# Side-chain swaps in a nanobody against antibiotic biosynthesis monooxygenase

The target was antibiotic biosynthesis monooxygenase from Actinomycetes.

Target sequence: MFAVTRLRVPEDDVPAFTAAVDALLAALAARPGHRGGDVGRCVDDPALWALVTRWDGVGAYRRALSAAEVKIAGAPVWVHALDEPGVYDPI

Starting nanobody, numbered sequentially along the chain: QVQLQESGGGTVQPGGSLKLSCSAAPESSRSLHYMGWFRQAPGQEREFVAGIDLFDGDTYYADSVKGRFTISRDNAMNAVYLQMNSVKAEDTAVYYCAAKLVPKSISNPKFYSYWGQGTQVTVSS

Co-folded model of the target and the binder:
Amino acid sequence: MFAVTRLRVPEDDVPAFTAAVDALLAALAARPGHRGGDVGRCVDDPALWALVTRWDGVGAYRRALSAAEVKIAGAPVWVHALDEPGVYDPI
Amino acid sequence: QVQLQESGGGTVQPGGSLKLSCSAAPESSRSLHYMGWFRQAPGQEREFVAGIDLFDGDTYYADSVKGRFTISRDNAMNAVYLQMNSVKAEDTAVYYCAAKLVPKSISNPKFYSYWGQGTQVTVSS
Repeated sequence: MFAVTRLRVPEDDVPAFTAAVDALLAALAARPGHRGGDVGRCVDDPALWALVTRWDGVGAYRRALSAAEVKIAGAPVWVHALDEPGVYDPI
Repeated sequence: QVQLQESGGGTVQPGGSLKLSCSAAPESSRSLHYMGWFRQAPGQEREFVAGIDLFDGDTYYADSVKGRFTISRDNAMNAVYLQMNSVKAEDTAVYYCAAKLVPKSISNPKFYSYWGQGTQVTVSS
């Protein structure tokens, strides 16, 4: 499965956001069942970003987000997140 | 697409108890991260009552209800409950169930995308 989180980041927050999302990706990569992750800035809307992570299953994803290190690293990232469905089954 | 349905509202005497229920449909809404209860009395803004992190089970309470109200969940039924004990006149309000997909700001109603229609709780002697 993969998870997608879209985020809206004001320009003034971009330096702190990029540091925070790098830390979050590193914390997630240490979790069991992690299969990859990437963050990108929208070409057509510079305030819009996407975080994509891949997992062995929904269970691995949910356990990763429950880990203390991931919660700490994720807090400054999630403040920018859009509240959208983000859990996908690959076809 | 998440639909929330509250039940269990009604009239209760001061010091009494009442249990509210909220079900999320479809039952496979496993991406919901936070669910909570908010309330609104006439002439007041909607305020946080209680919330639960659906991933790890951690619970959160407004100071005004702490020790009196308990939020819980039924993993099998995809439902959330609010046990209201030792109710006071100040607890009279419409109670709303709410849910969100991102673990951000559990107590701020602005960041909740899914809302029930509300259920009336009236505390009267």

All structures and binding effects described here were computed, and none was measured.

## Design 1: K100R/N108D

In the binder's CDR3, K100 grazed target D83, and N108 had no stable target contact. Predicted affinity was lower than for the starting nanobody. No reliable pose emerged, so the cause remained unclear.

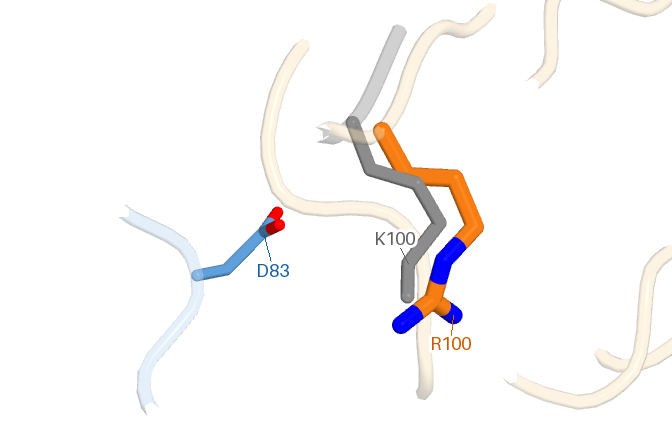
K100R near target D83, with the old side chain in gray, the new one in orange and target residues in blue. Throughout, dashed lines are the polar contacts of just the one model drawn; a bond that most other predictions lack is treated as absent in the text.

## Design 2: R30W/P103V

R30 in CDR1 made a backbone hydrogen bond to target R62, while P103 in CDR3 rested against target W78. Computed binding went down sharply. The complex could not be modelled confidently, but losing proline may have loosened CDR3.

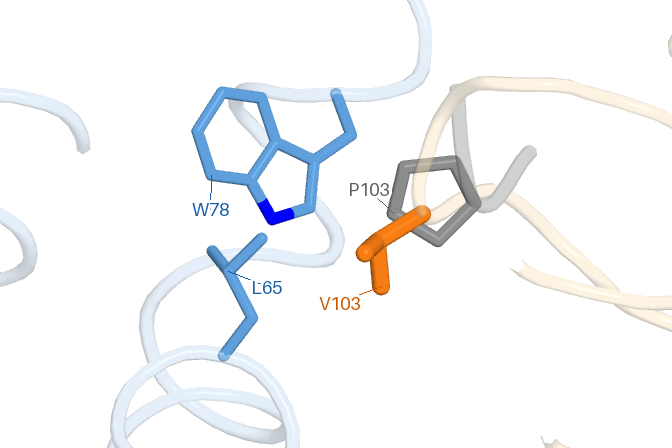
P103V beside target L65 and W78.

## Design 3: V102A/Y114W

In CDR3, V102 lay against target A81 and D83, with a backbone hydrogen bond to the latter, and Y114 brushed target P85. This was a much poorer predicted binder, with no dependable pose. Alanine may have left a gap, or tryptophan may have crowded the loop.

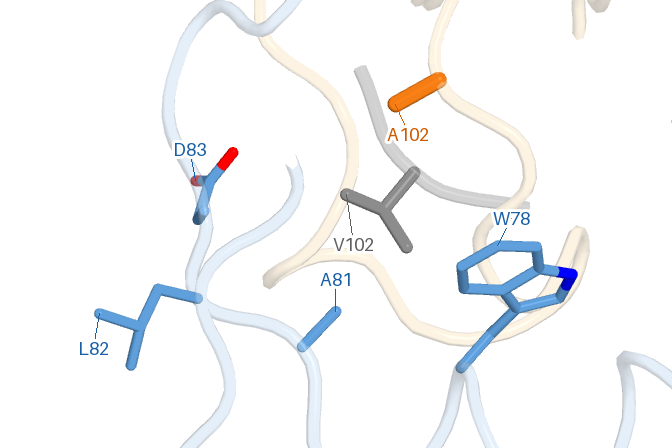
V102A among target W78, A81, L82 and D83.

## Design 4: K100R/Y114P

Near opposite ends of CDR3, K100 and Y114 lightly touched target D83 and P85, respectively. Predicted affinity decreased greatly. The binding geometry was uncertain, though proline, which restricts the backbone, could have distorted the loop's base.

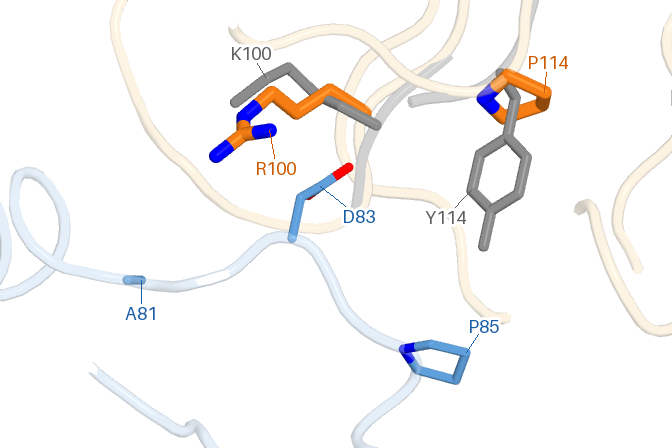
K100R/Y114P overlaid on the earlier design's pose, near target A81, D83 and P85.

## Design 5: F55Y/L101D

F55 in CDR2 packed against target R62 and L65. L101 in CDR3 covered target D83, E84 and P85, with a backbone hydrogen bond to D83. The swaps were expected to reduce affinity severely, and gave no trustworthy pose. An aspartate beside two target carboxylates would plausibly be repelled, although F55Y may also have contributed.

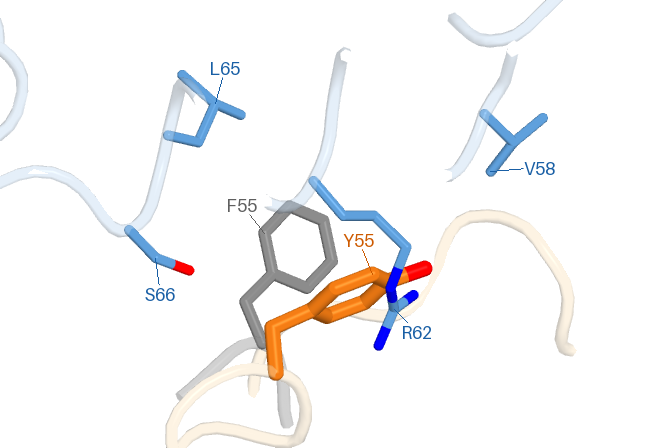
F55Y overlaid on the earlier design's pose, near target V58, R62, L65 and S66.

## Design 6: K100R/L101Y

Binder K100 only skimmed target D83, while its neighbor L101 lay along the target's D83–P85 loop. Predicted affinity increased greatly, and this design became the running best, carrying both swaps forward.

Binder Y101 kept the backbone hydrogen bond to target D83 and packed against E84 and P85, while binder R100 remained peripheral. Around target D83, the binder lost V102's backbone hydrogen bond but gained one from S113, and Y114 now bonded to the target backbone. An aromatic ring against proline is often favorable and may have reseated CDR3, though neither swap was tested alone.

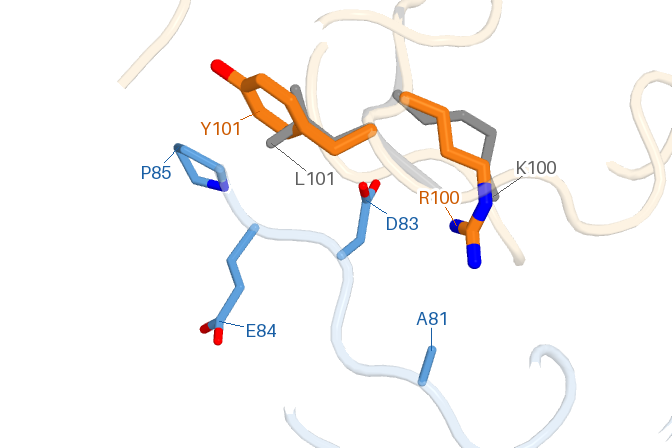
K100R/L101Y beside target A81, D83, E84 and P85.

## Design 7: P103L/Y114M

Binder P103 contacted target W78, and binder Y114 both packed against target D83 and hydrogen-bonded to its backbone. Computed binding went down steeply from the running best. L103 still reached target W78, but M114 hardly met target D83. The lost hydrogen bond, the loss of proline's rigidity, or both could explain the drop.

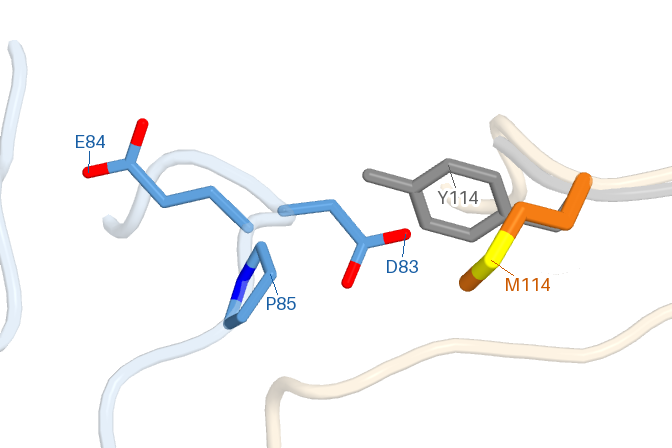
Y114M beside target D83, E84 and P85.

## Design 8: F55E/S113A

Binder F55 sat against target helix residues Y61, R62 and L65, while S113 in CDR3 hydrogen-bonded to target D83. The result was a far poorer predicted binder that could not be placed reliably. Glutamate probably suited the nonpolar patch badly, and alanine lacked serine's hydrogen-bonding hydroxyl.

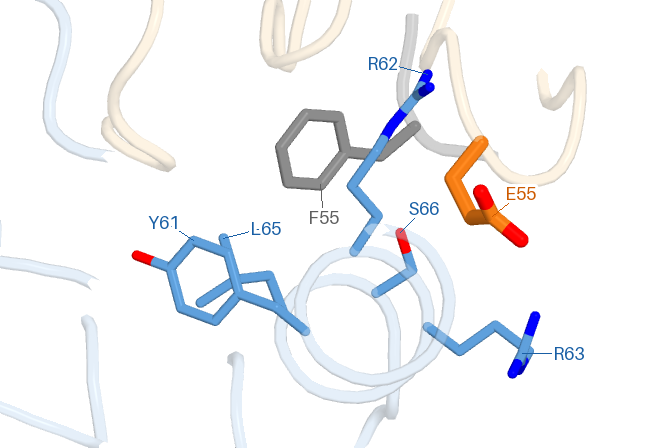
F55E near target Y61, R62, L65 and S66.

## Design 9: D56V/V102I

D56 in CDR2 formed a salt bridge with target K71, and binder V102 touched target A81. Predicted affinity was much lower. V56 now met target S66, and I102 spread across target A81, L82 and D83, while binder F55 lost target Y61. The added packing apparently could not replace the charge pair, or isoleucine fitted less well.

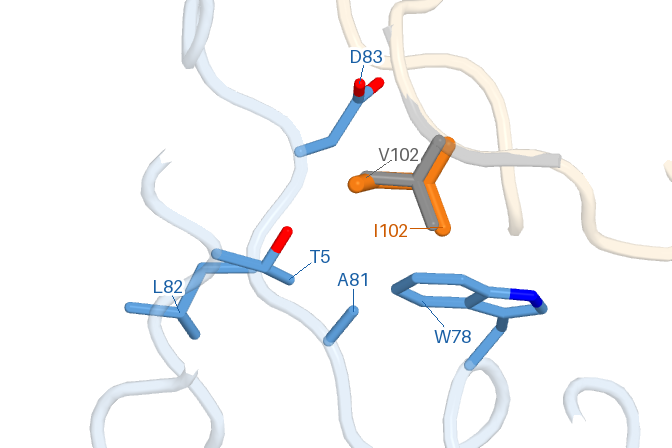
V102I among target W78, A81, L82 and D83.

## Design 10: S31N/H33Y

In CDR1, S31 leaned on target V87 and H33 on target L65. Computed binding was essentially unchanged, and the swaps were not kept. Both contacts survived, N31 added a hydrogen bond to target R62, and binder D53 paired with target K71. Perhaps the new polar contacts only repaid the cost of displacing water.

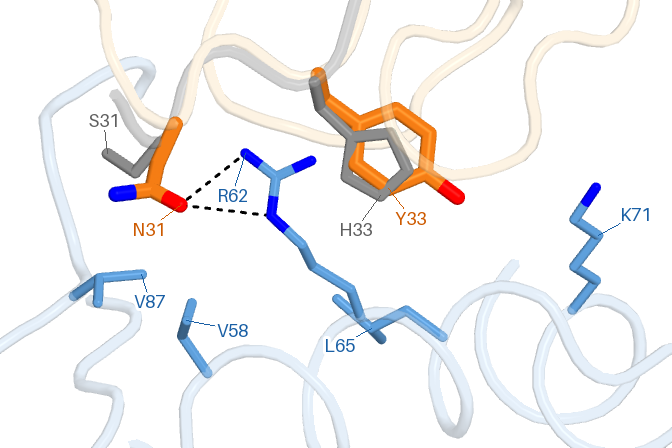
S31N/H33Y near target R62, L65, K71 and V87.

## Design 11: F55Y/Y101L

Binder F55 lay on target Y61, R62 and L65, and binder Y101 on target E84 and P85. Predicted affinity decreased sharply, and no convincing pose was found. Returning to leucine removed a possibly useful ring. F55Y had also appeared in design 5, so its added hydroxyl was another suspect.

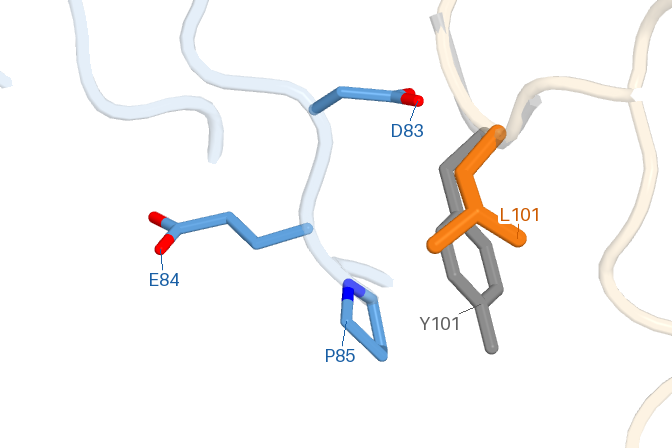
Y101L beside target D83, E84 and P85.

## Design 12: R30Y/D58N

Binder R30 had a backbone hydrogen bond to target R62, and D58 in CDR2 now only grazed target K71. This pair was expected to reduce affinity. Y30 kept the bond and added packing on target V58, while N58 stayed marginal. The contacts did not explain the decrease, although removing a negative charge near target K71 may have mattered.

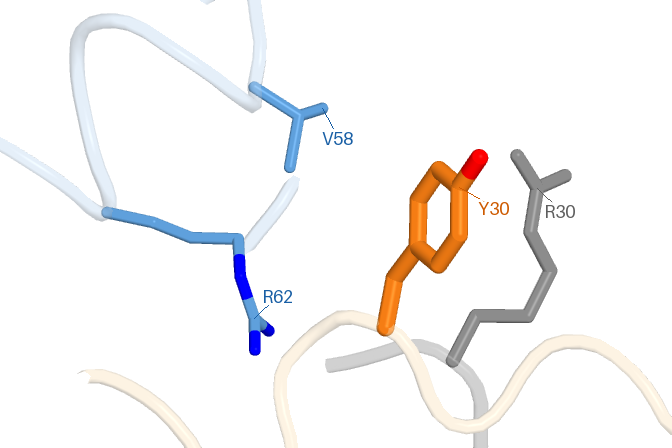
R30Y beside target V58 and R62.

## Design 13: K104F/N108D

K104 in CDR3 packed against target W78 and V79 and hydrogen-bonded to the V79 backbone, whereas binder N108 had no lasting target partner. Computed binding went up greatly, and both swaps joined the running best.

F104 gave up the hydrogen bond but covered target A75, W78 and V79, and binder F111 also reached target V79. This hydrophobic helix face probably suited a phenyl ring better than a charged lysine. D108 still made no steady contact, making K104F the likelier contributor, though it was not isolated.

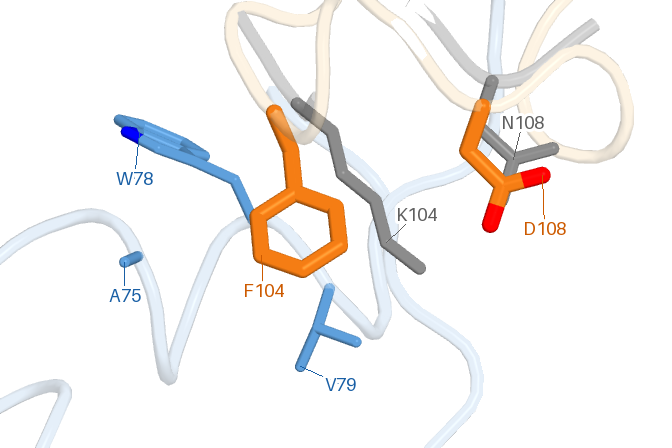
K104F/N108D with target A75, W78 and V79.

## Design 14: D56P/A99D

Binder D56 paired with target K71, while A99 in CDR3 just reached target D83. Predicted affinity was far lower than for the running best. P56 made no stable contact, and although binder D53 picked up target K71, binder S31, H33 and L54 lost interactions. Proline may have bent CDR2, and D99 may have been repelled by target D83.

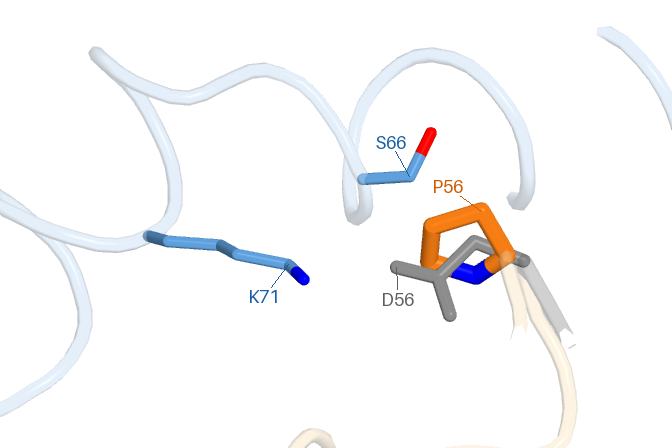
D56P near target S66 and K71.

## Design 15: P103L/F104L

Binder P103 and F104 shared target W78, with F104 also covering target A75 and V79. The two leucines made a much poorer predicted binder. L103 touched target K71 and W78, but L104 missed target A75, and the binder lost its F111 packing and D58 salt bridge. Hydrophobicity without the original ring shapes seemed insufficient.

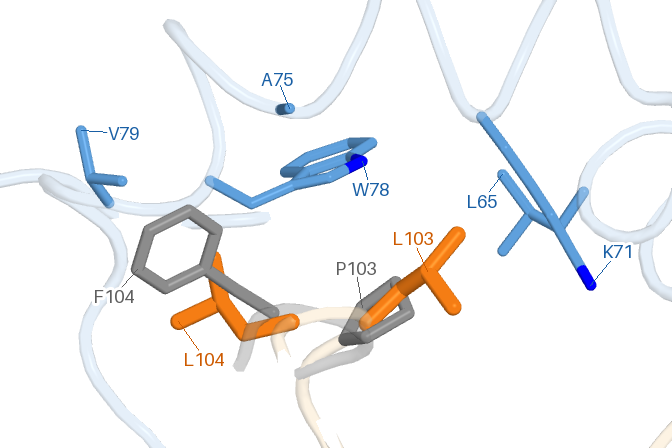
P103L/F104L near target K71, A75, W78 and V79.

## Design 16: V102A/F104L

Binder V102 nestled against target W78 and A81, and binder F104 spanned target A75, W78 and V79. Predicted affinity decreased by a wide margin. A102 scarcely reached target A81 and D83, and L104 again missed target A75. Both smaller side chains probably left this surface underfilled.

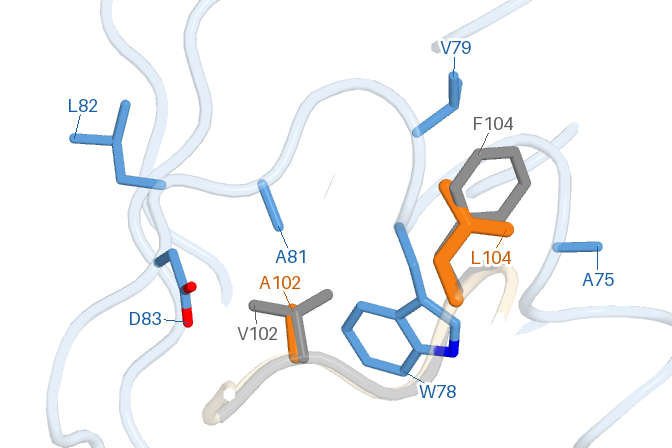
V102A/F104L near target A75, W78, V79, A81 and D83.

## Design 17: P103W/Y112W

In CDR3, P103 rested on target W78, and Y112 made glancing contact with target D83. Computed binding went down heavily. W103 met target A75 instead of W78, W112 had no steady partner, and contacts in CDR1 and CDR2 rearranged. The added bulk may have shifted the binder.

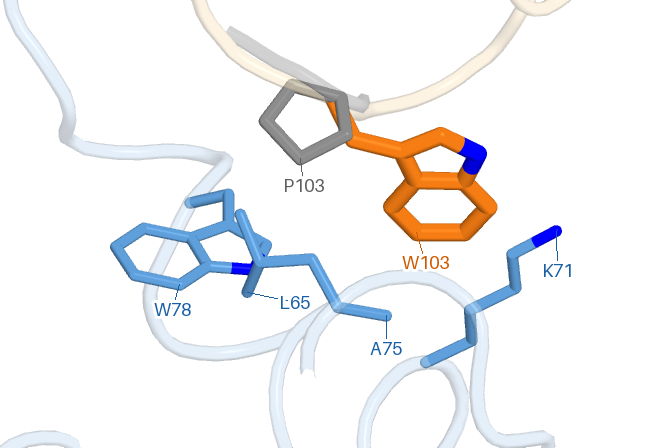
P103W among target L65, K71, A75 and W78.

## Design 18: Y101M/S113N

Binder Y101 and S113 both hydrogen-bonded to target D83, and Y101 also covered target E84 and P85. Predicted affinity was much lower, with the pose left unresolved. Methionine lacked the flat ring, and asparagine may have been too large to reproduce serine's bonds.

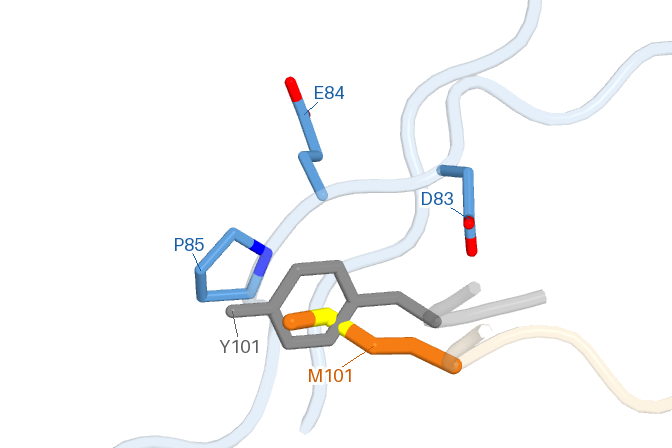
Y101M beside target D83, E84 and P85.

## Design 19: D56Y/Y60F

In CDR2, D56 held its salt bridge to target K71, while Y60 had no persistent target contact. These swaps were expected to reduce affinity greatly. Y56 packed against target R63 and S66 and hydrogen-bonded to S66, but both salt bridges to target K71 disappeared, along with contacts from binder L54 and F55. As in design 9, new packing seemed a poor substitute for charge pairing.

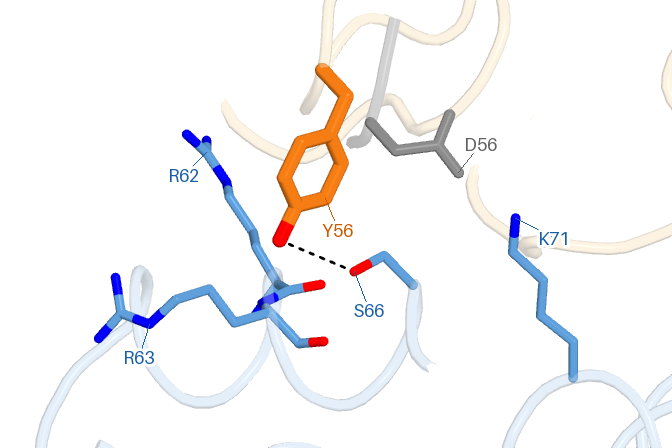
D56Y near target R62, R63, S66 and K71.

## The overall best: K100R/L101Y/K104F/N108D

Design 13 finished as the best, a far better predicted binder than the start, with a confidently modelled interface.

Final sequence: QVQLQESGGGTVQPGGSLKLSCSAAPESSRSLHYMGWFRQAPGQEREFVAGIDLFDGDTYYADSVKGRFTISRDNAMNAVYLQMNSVKAEDTAVYYCAARYVPFSISDPKFYSYWGQGTQVTVSS

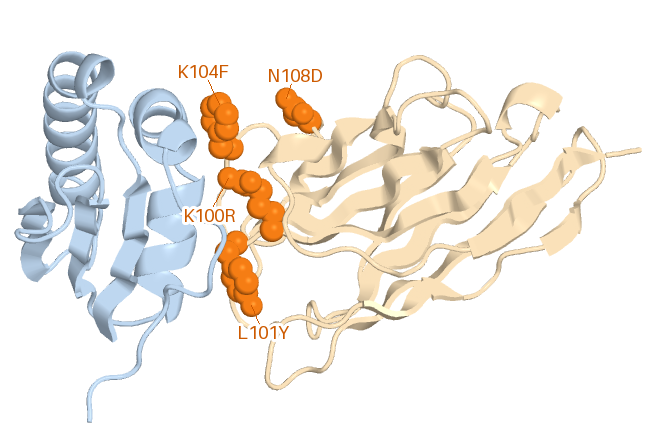
The whole final complex, with the target in pale blue, the binder in pale orange and the side chains of K100R/L101Y/K104F/N108D as orange spheres.

## What this target wants from a binder

The predictions favored aromatic rings at two CDR3 positions: Y101 against target E84 and P85, and F104 against target A75, W78 and V79. Between them, they favored compact V102 and rigid P103 beside target W78, with the hydroxyl-bearing binder residues S113 and Y114 bonding to target D83. In CDR2, they favored nonpolar F55 on target Y61, R62 and L65, and acidic D56 and D58 facing target K71. CDR1 positions 31 and 33 tolerated the one pair of swaps tried.

The predictions argued against adding acids near target D83, removing those near target K71, resizing binder V102, replacing the binder's rings at 55, 103, 104 or 114, and putting proline at 56 or 114. Because swaps always came in pairs, each of these preferences remained an inference. Extra contacts alone did not ensure higher predicted affinity.